The target was a DUF2171 domain-containing protein from Haloarculaceae.

Target sequence: MHSEFSDLHRGKPIVTYDGHTIGTVQEVRSDRATVERTDDHDSLTDEIKEMLGWDDEDQTHELRREDVDRYEDEKIHIRRS

Starting minibinder: NPYVASLSPRKRRIYKRMRRRGKRQFVAEMRAFARARIALYGDGEATWDEIRRHWRRQKRIFLRRFRRQARRTLALVP

A model of the two together, with the target as the first chain:
Amino acid sequence: MHSEFSDLHRGKPIVTYDGHTIGTVQEVRSDRATVERTDDHDSLTDEIKEMLGWDDEDQTHELRREDVDRYEDEKIHIRRS
Amino acid sequence: NPYVASLSPRKRRIYKRMRRRGKRQFVAEMRAFARARIALYGDGEATWDEIRRHWRRQKRIFLRRFRRQARRTLALVP
Repeated sequence: MHSEFSDLHRGKPIVTYDGHTIGTVQEVRSDRATVERTDDHDSLTDEIKEMLGWDDEDQTHELRREDVDRYEDEKIHIRRS
Repeated sequence: NPYVASLSPRKRRIYKRMRRRGKRQFVAEMRAFARARIALYGDGEATWDEIRRHWRRQKRIFLRRFRRQARRTLALVP
């Protein structure tokens, strides 16, 4: 069980509540990570990216501890709300 | 975005910083709204429809205010 971002998360997928990958972890700190969003244009993942503020003007975005539902070894799950 | 393309490198860095900060606060406010609506009305489709409508409305307001504030601030930068 994890309660914060870890160097082991570098390169791991960020997944939505319904299992879609929307990005990957680039750099980590204890309370946040920089992420590279996926470029796919699926309508469902576009809405979730918009609700996170991950627009296409930037390739790299920020994910904070408050955005995370669960930290797993192989992926990070984000909260729906 | 023609406005952003016209900015000097220094102004563009300031613009991006302001944009990130503003978006973070906007998203936090919208998520707080969503949690409040879910707590009152449940996690059903009607509730999420209202959350999405509110989000779209507030995004338009946020973008208008942000563009105005950013232009005003960057006009003062040498």

Every structure and binding outcome here was computed, and none was measured.

## Design 1: R31→Y

The R31→Y variant was predicted to leave the binder far less able to bind. R31, on binder helix 2, had formed a salt bridge with target D67, which neutral tyrosine cannot reproduce. That loss may have mattered, but the variant had no reliable pose to inspect.

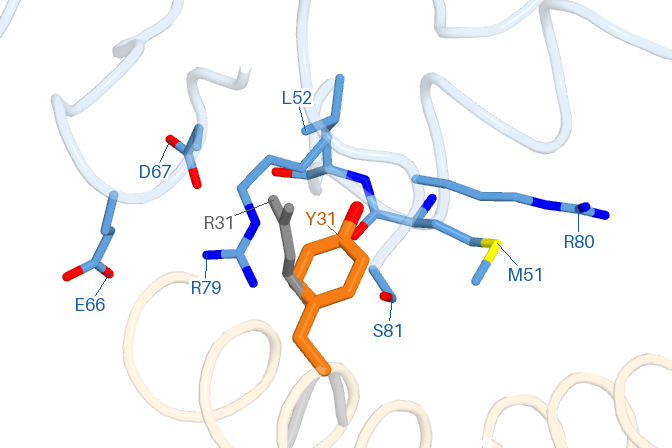
R31→Y overlaid on the earlier pose near target D67 and R79, with the old side chain gray, the new one orange and target residues blue. Throughout, dashed lines are the polar contacts of just the one model drawn; some don't hold up in repeat predictions, and the text doesn't count them.

## Design 2: R52→I

R52→I was evaluated for its effect on binding, and the prediction was strongly unfavorable. From binder helix 3, R52 had rested against target E47 and paired with its charge. The variant could not be placed with confidence, perhaps because short, nonpolar isoleucine offered that carboxylate nothing.

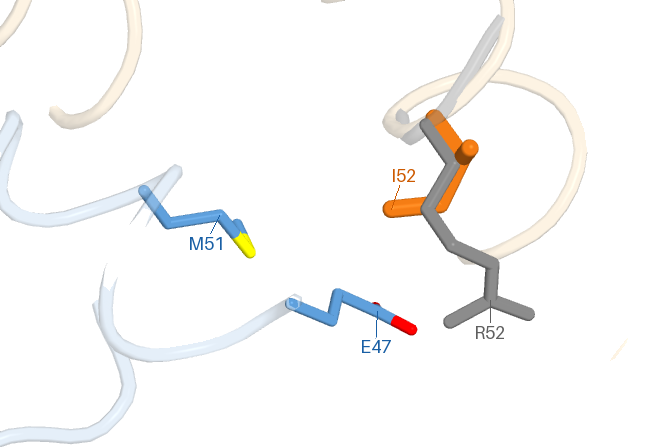
R52→I overlaid on the earlier pose, with target E47 and M51.

## Design 3: K23→A and D43→Y

The K23→A, D43→Y variant was modelled as a much weaker binder than the running best, still the starting design. On helix 2, K23 had hydrogen-bonded to the backbone of target G53 and bridged to target D55, while loop residue D43 only grazed target R80. Alanine probably reached too little of the target, but paired mutations and an uncertain pose left the cause open.

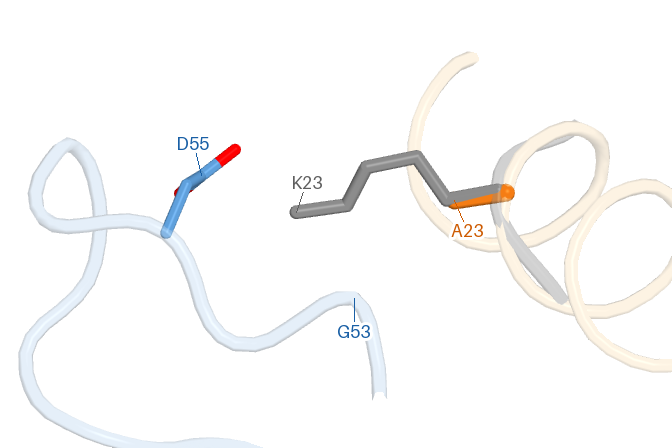
K23→A overlaid on the earlier pose, with target G53 and D55.

## Design 4: K23→Y and W48→E

The K23→Y, W48→E variant was expected to show far weaker binding than the running best. Besides replacing K23, it removed a helix 3 tryptophan that had covered target M51, R80 and S81. Glutamate is a poor substitute for a broad ring, although without a dependable pose neither mutation could be singled out.

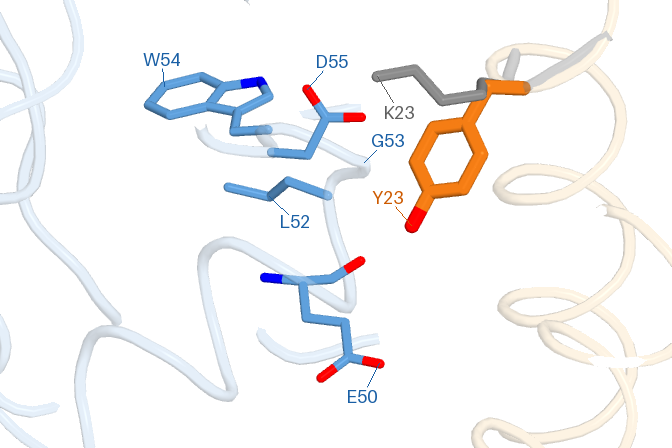
K23→Y overlaid on the earlier pose, with target E50, G53, W54 and D55.

## Design 5: W55→F and L63→E

For W55→F with L63→E, the computed effect on binding was favorable. On helix 3, W55 had lain against target M51, whereas F55 met target E47 and E50. Binder position 63 made no lasting contact either way, and binder Y15 gained a hydrogen bond to target E57. The smaller ring may have seated better, though its effect was not isolated. Both mutations were carried forward.

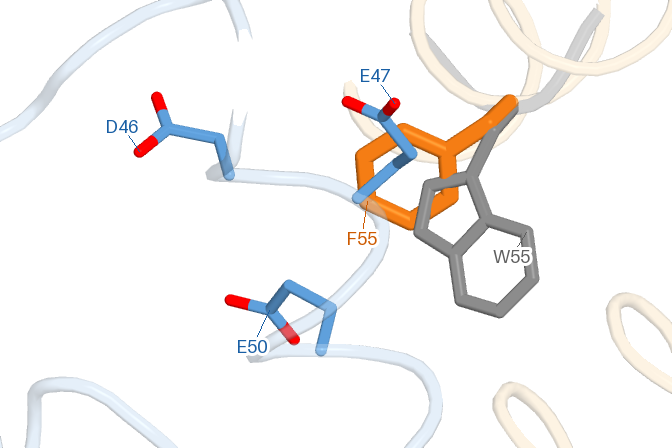
W55→F, with the old binder overlaid on the new pose beside target D46, E47 and E50.

## Design 6: R19→K

R19→K was predicted to leave the binder less able to bind. At this helix 2 position, lysine preserved the salt bridges to target D55 and E57 but lost arginine's close packing against E57. Charge alone therefore seemed insufficient, and R19 stayed.

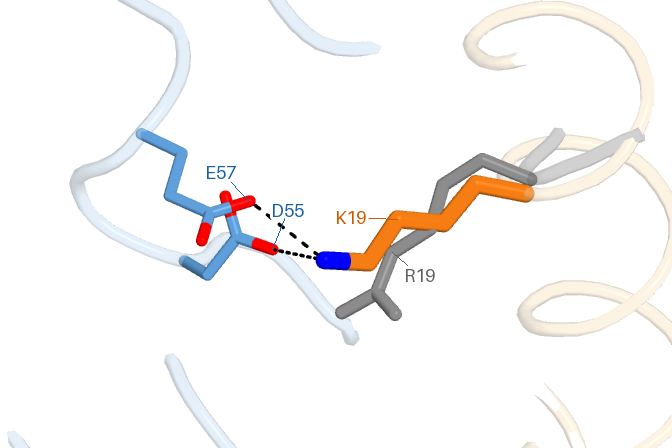
R19→K, with the old binder overlaid on the new pose beside target D55 and E57.

## Design 7: K23→G and I51→L

When K23→G and I51→L were evaluated together, the computed call was strongly unfavorable. In the running best, K23 paired with target E50 and D55, and I51 on helix 3 just brushed target M51. No trustworthy pose emerged. Glycine removes the side chain and tends to destabilize helices, making it the likelier, though unproven, cause.

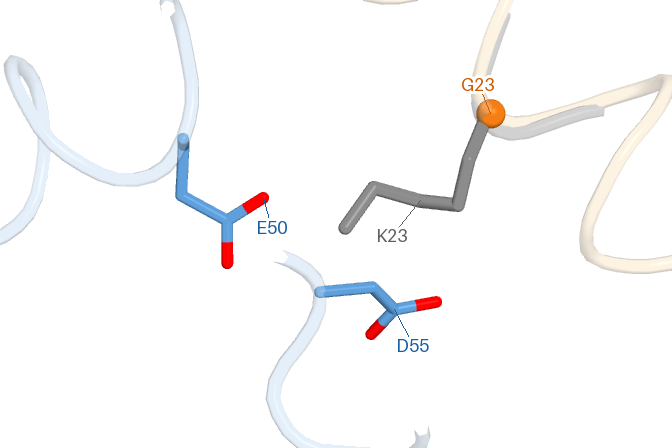
K23→G overlaid on the earlier pose, with target E50 and D55.

## Design 8: A34→R

The A34→R variant was modelled as a stronger binder than the running best. A34 on helix 2 had made no persistent contact, but arginine reached target M51 and S81. Binder M30 also settled against M51, and binder R19 added packing with target D55 and a salt bridge to target D56. Arginine's length plausibly helped cover the exposed methionine, and it was kept.

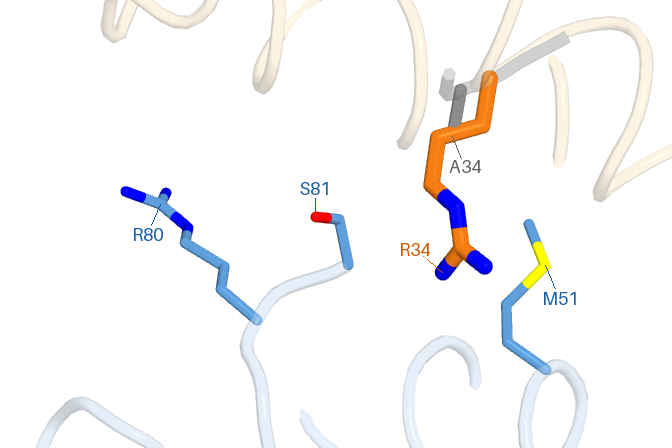
A34→R with target M51, R80 and S81.

## Design 9: R34→A and F55→W

The R34→A, F55→W variant was expected to bind much more weakly than the running best. Binder positions 30, 31 and 34 all lost packing with target M51. The ring at binder position 55 gave up target D46 and E47 for M51, retaining E50. New contacts elsewhere apparently did not compensate, and both reversions were discarded.

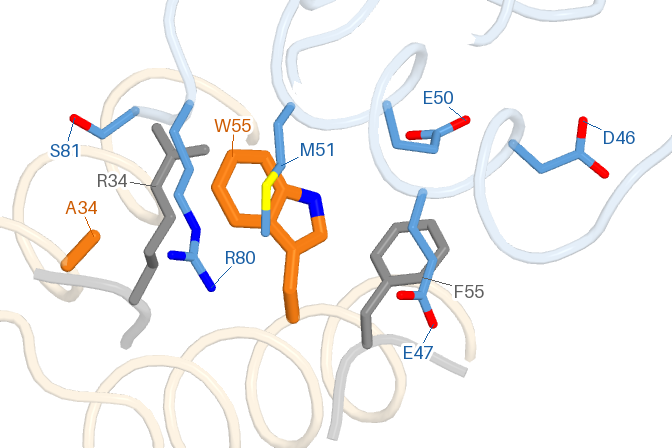
R34→A and F55→W with target D46, E47, E50, M51 and S81.

## Design 10: R35→A

The predicted effect of R35→A on binding was essentially null. Neither residue at this helix 2 position engaged the target consistently, which suggested that the side chain was dispensable. The running best kept R35.

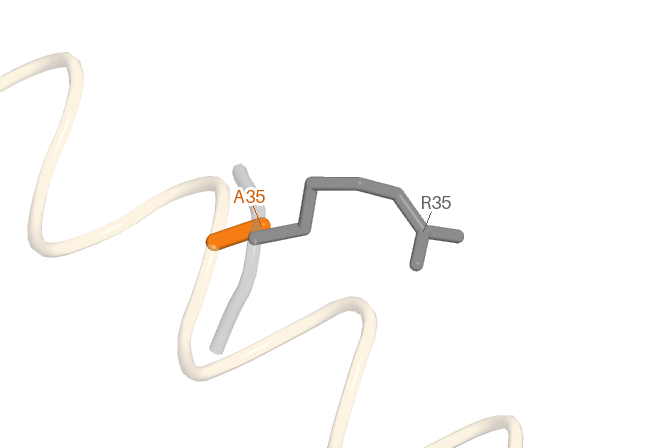
R35→A, with no target residue near enough to draw.

## Design 11: Y15→F and F26→N

The Y15→F, F26→N variant was predicted to leave the binder far less able to bind. Y15 had leaned against target E57 and hydrogen-bonded to it. Phenylalanine, lacking the hydroxyl, lost contact, and binder R19 lost its bridge to E57 too. F26, also on helix 2, had only skimmed target E50, but asparagine, which made no regular contact, may have unsettled the helix. Either mutation could have contributed.

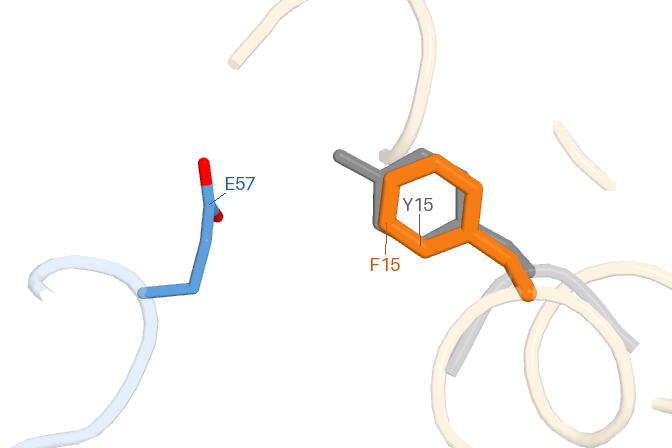
Y15→F with target E57.

## Design 12: R20→S and K23→F

R20→S and K23→F were evaluated together, and the prediction for binding was favorable. Binder position 20 remained clear of the target. F23 gave up lysine's salt bridge to target E50 but spread across target E50, G53, W54 and D55. Binder V27 met G53 and binder R31 regained target D67, although some polar contacts disappeared.

A flat ring plausibly suited this target loop. Tyrosine had been tried only alongside W48→E, so it was no fair test of that idea. Both new mutations were carried forward, their separate contributions unknown.

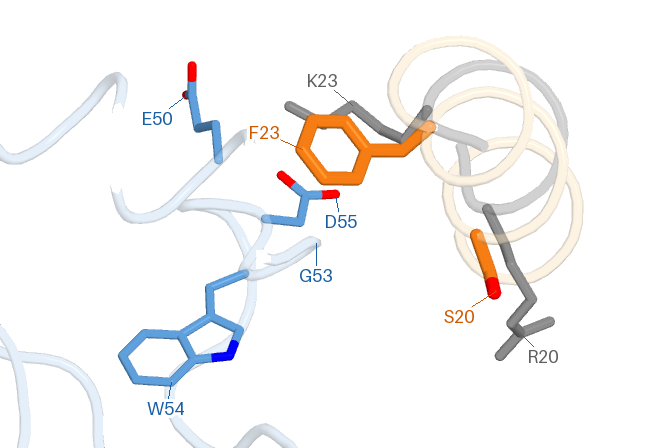
R20→S and K23→F with target E50, G53, W54 and D55.

## Design 13: R19→Q and K59→E

The R19→Q, K59→E variant was computed to be a far weaker binder than the running best. R19 had paired with target D55 and E57, and K59 on helix 3 with target E50. Neutralizing one charge and reversing the other probably spoiled the match to this acidic surface, though the pose was too uncertain to confirm it.

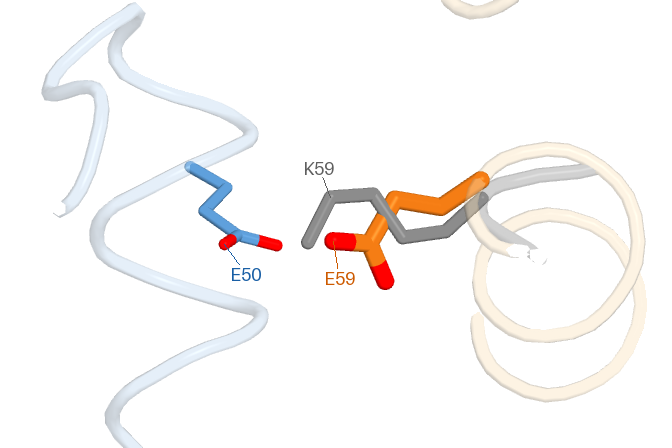
K59→E overlaid on the earlier pose, with target E50.

## Design 14: E45→V and K59→R

The E45→V, K59→R variant was expected to show weaker binding than the running best. On helix 3, valine abolished the salt bridge from E45 to target R80. R59 held target E50 and added target D56, but binder E63 now also lay near D56. The lost bridge or this repulsion may have outweighed the gains.

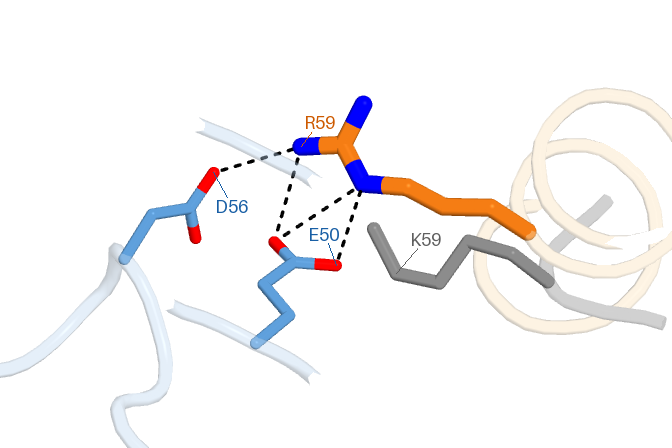
K59→R with target E50 and D56.

## Design 15: R34→H

For R34→H, the modelled effect on binding was unfavorable. Histidine still touched target M51, but binder M30 no longer did. As with alanine, a shorter side chain seemed less able to support the cluster around M51.

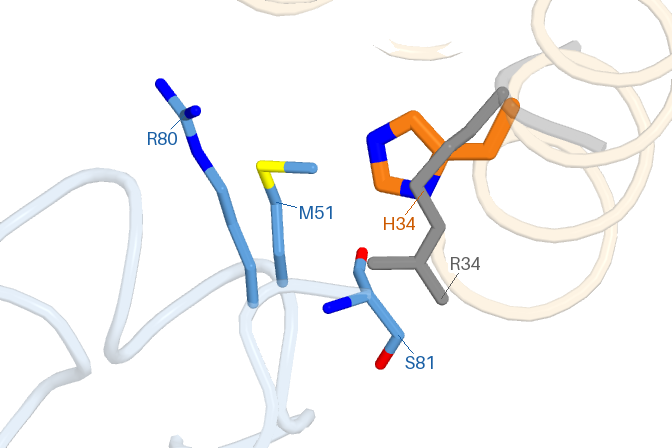
R34→H with target M51, R80 and S81.

## Design 16: F23→K and E45→P

The F23→K, E45→P variant was predicted to leave the binder less able to bind. Lysine recovered its bridge to target E50 but surrendered the ring's contacts with target G53 and W54. Proline removed the bridge to target R80. Either loss could have explained the result.

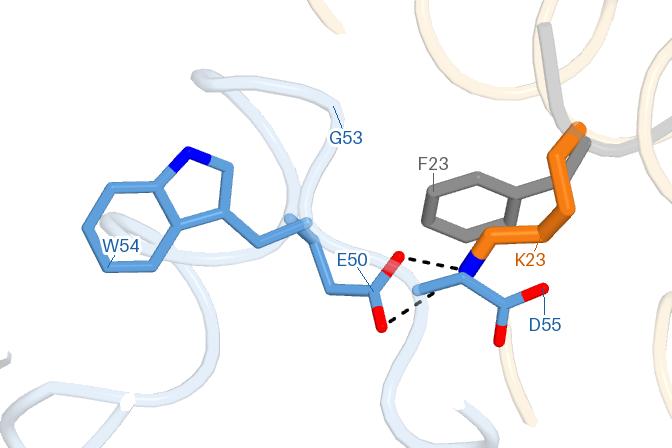
F23→K with target E50, G53, W54 and D55.

## What the predictions favored

Design 12 was the overall best, predicted to bind far better than the start, with a confidently modelled interface. It carried R20→S, K23→F, A34→R, W55→F and L63→E.

Final sequence: NPYVASLSPRKRRIYKRMRSRGFRQFVAEMRAFRRARIALYGDGEATWDEIRRHFRRQKRIFERRFRRQARRTLALVP

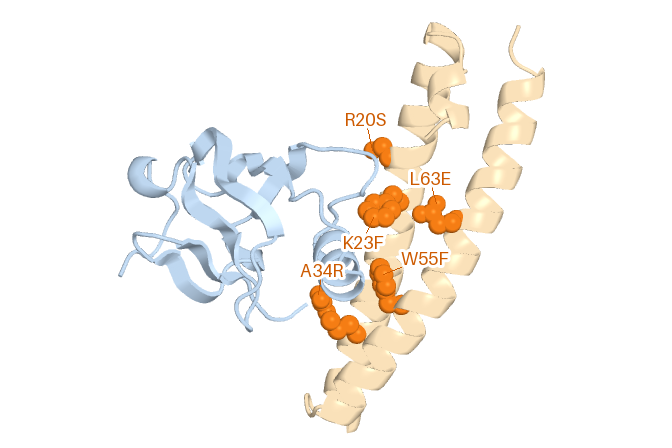
The final complex, with the target pale blue, the binder pale orange and side chains that differ from the start as orange spheres.

The predictions favored long, positive binder side chains facing target acids: R19 at D55 and E57, R31 at D67, R56 at E47, and K59 at E50. They also favored a hydrogen-bonding tyrosine at binder position 15 and an acid at 45 for target R80, though both were tested only in paired mutations.

Packing complemented the charges. The preferred binder placed F23 across target G53 to D55, F55 against target E47, E50 and M51, and W48 beside target R80 and S81, with M30 and a long R34 covering target M51.

The predictions argued against shortening the binder's arginines at 19 or 34 and against uncharged replacements at 31 or 52. Less directly, they disfavored tiny residues at 23 and acids at 48 or 59.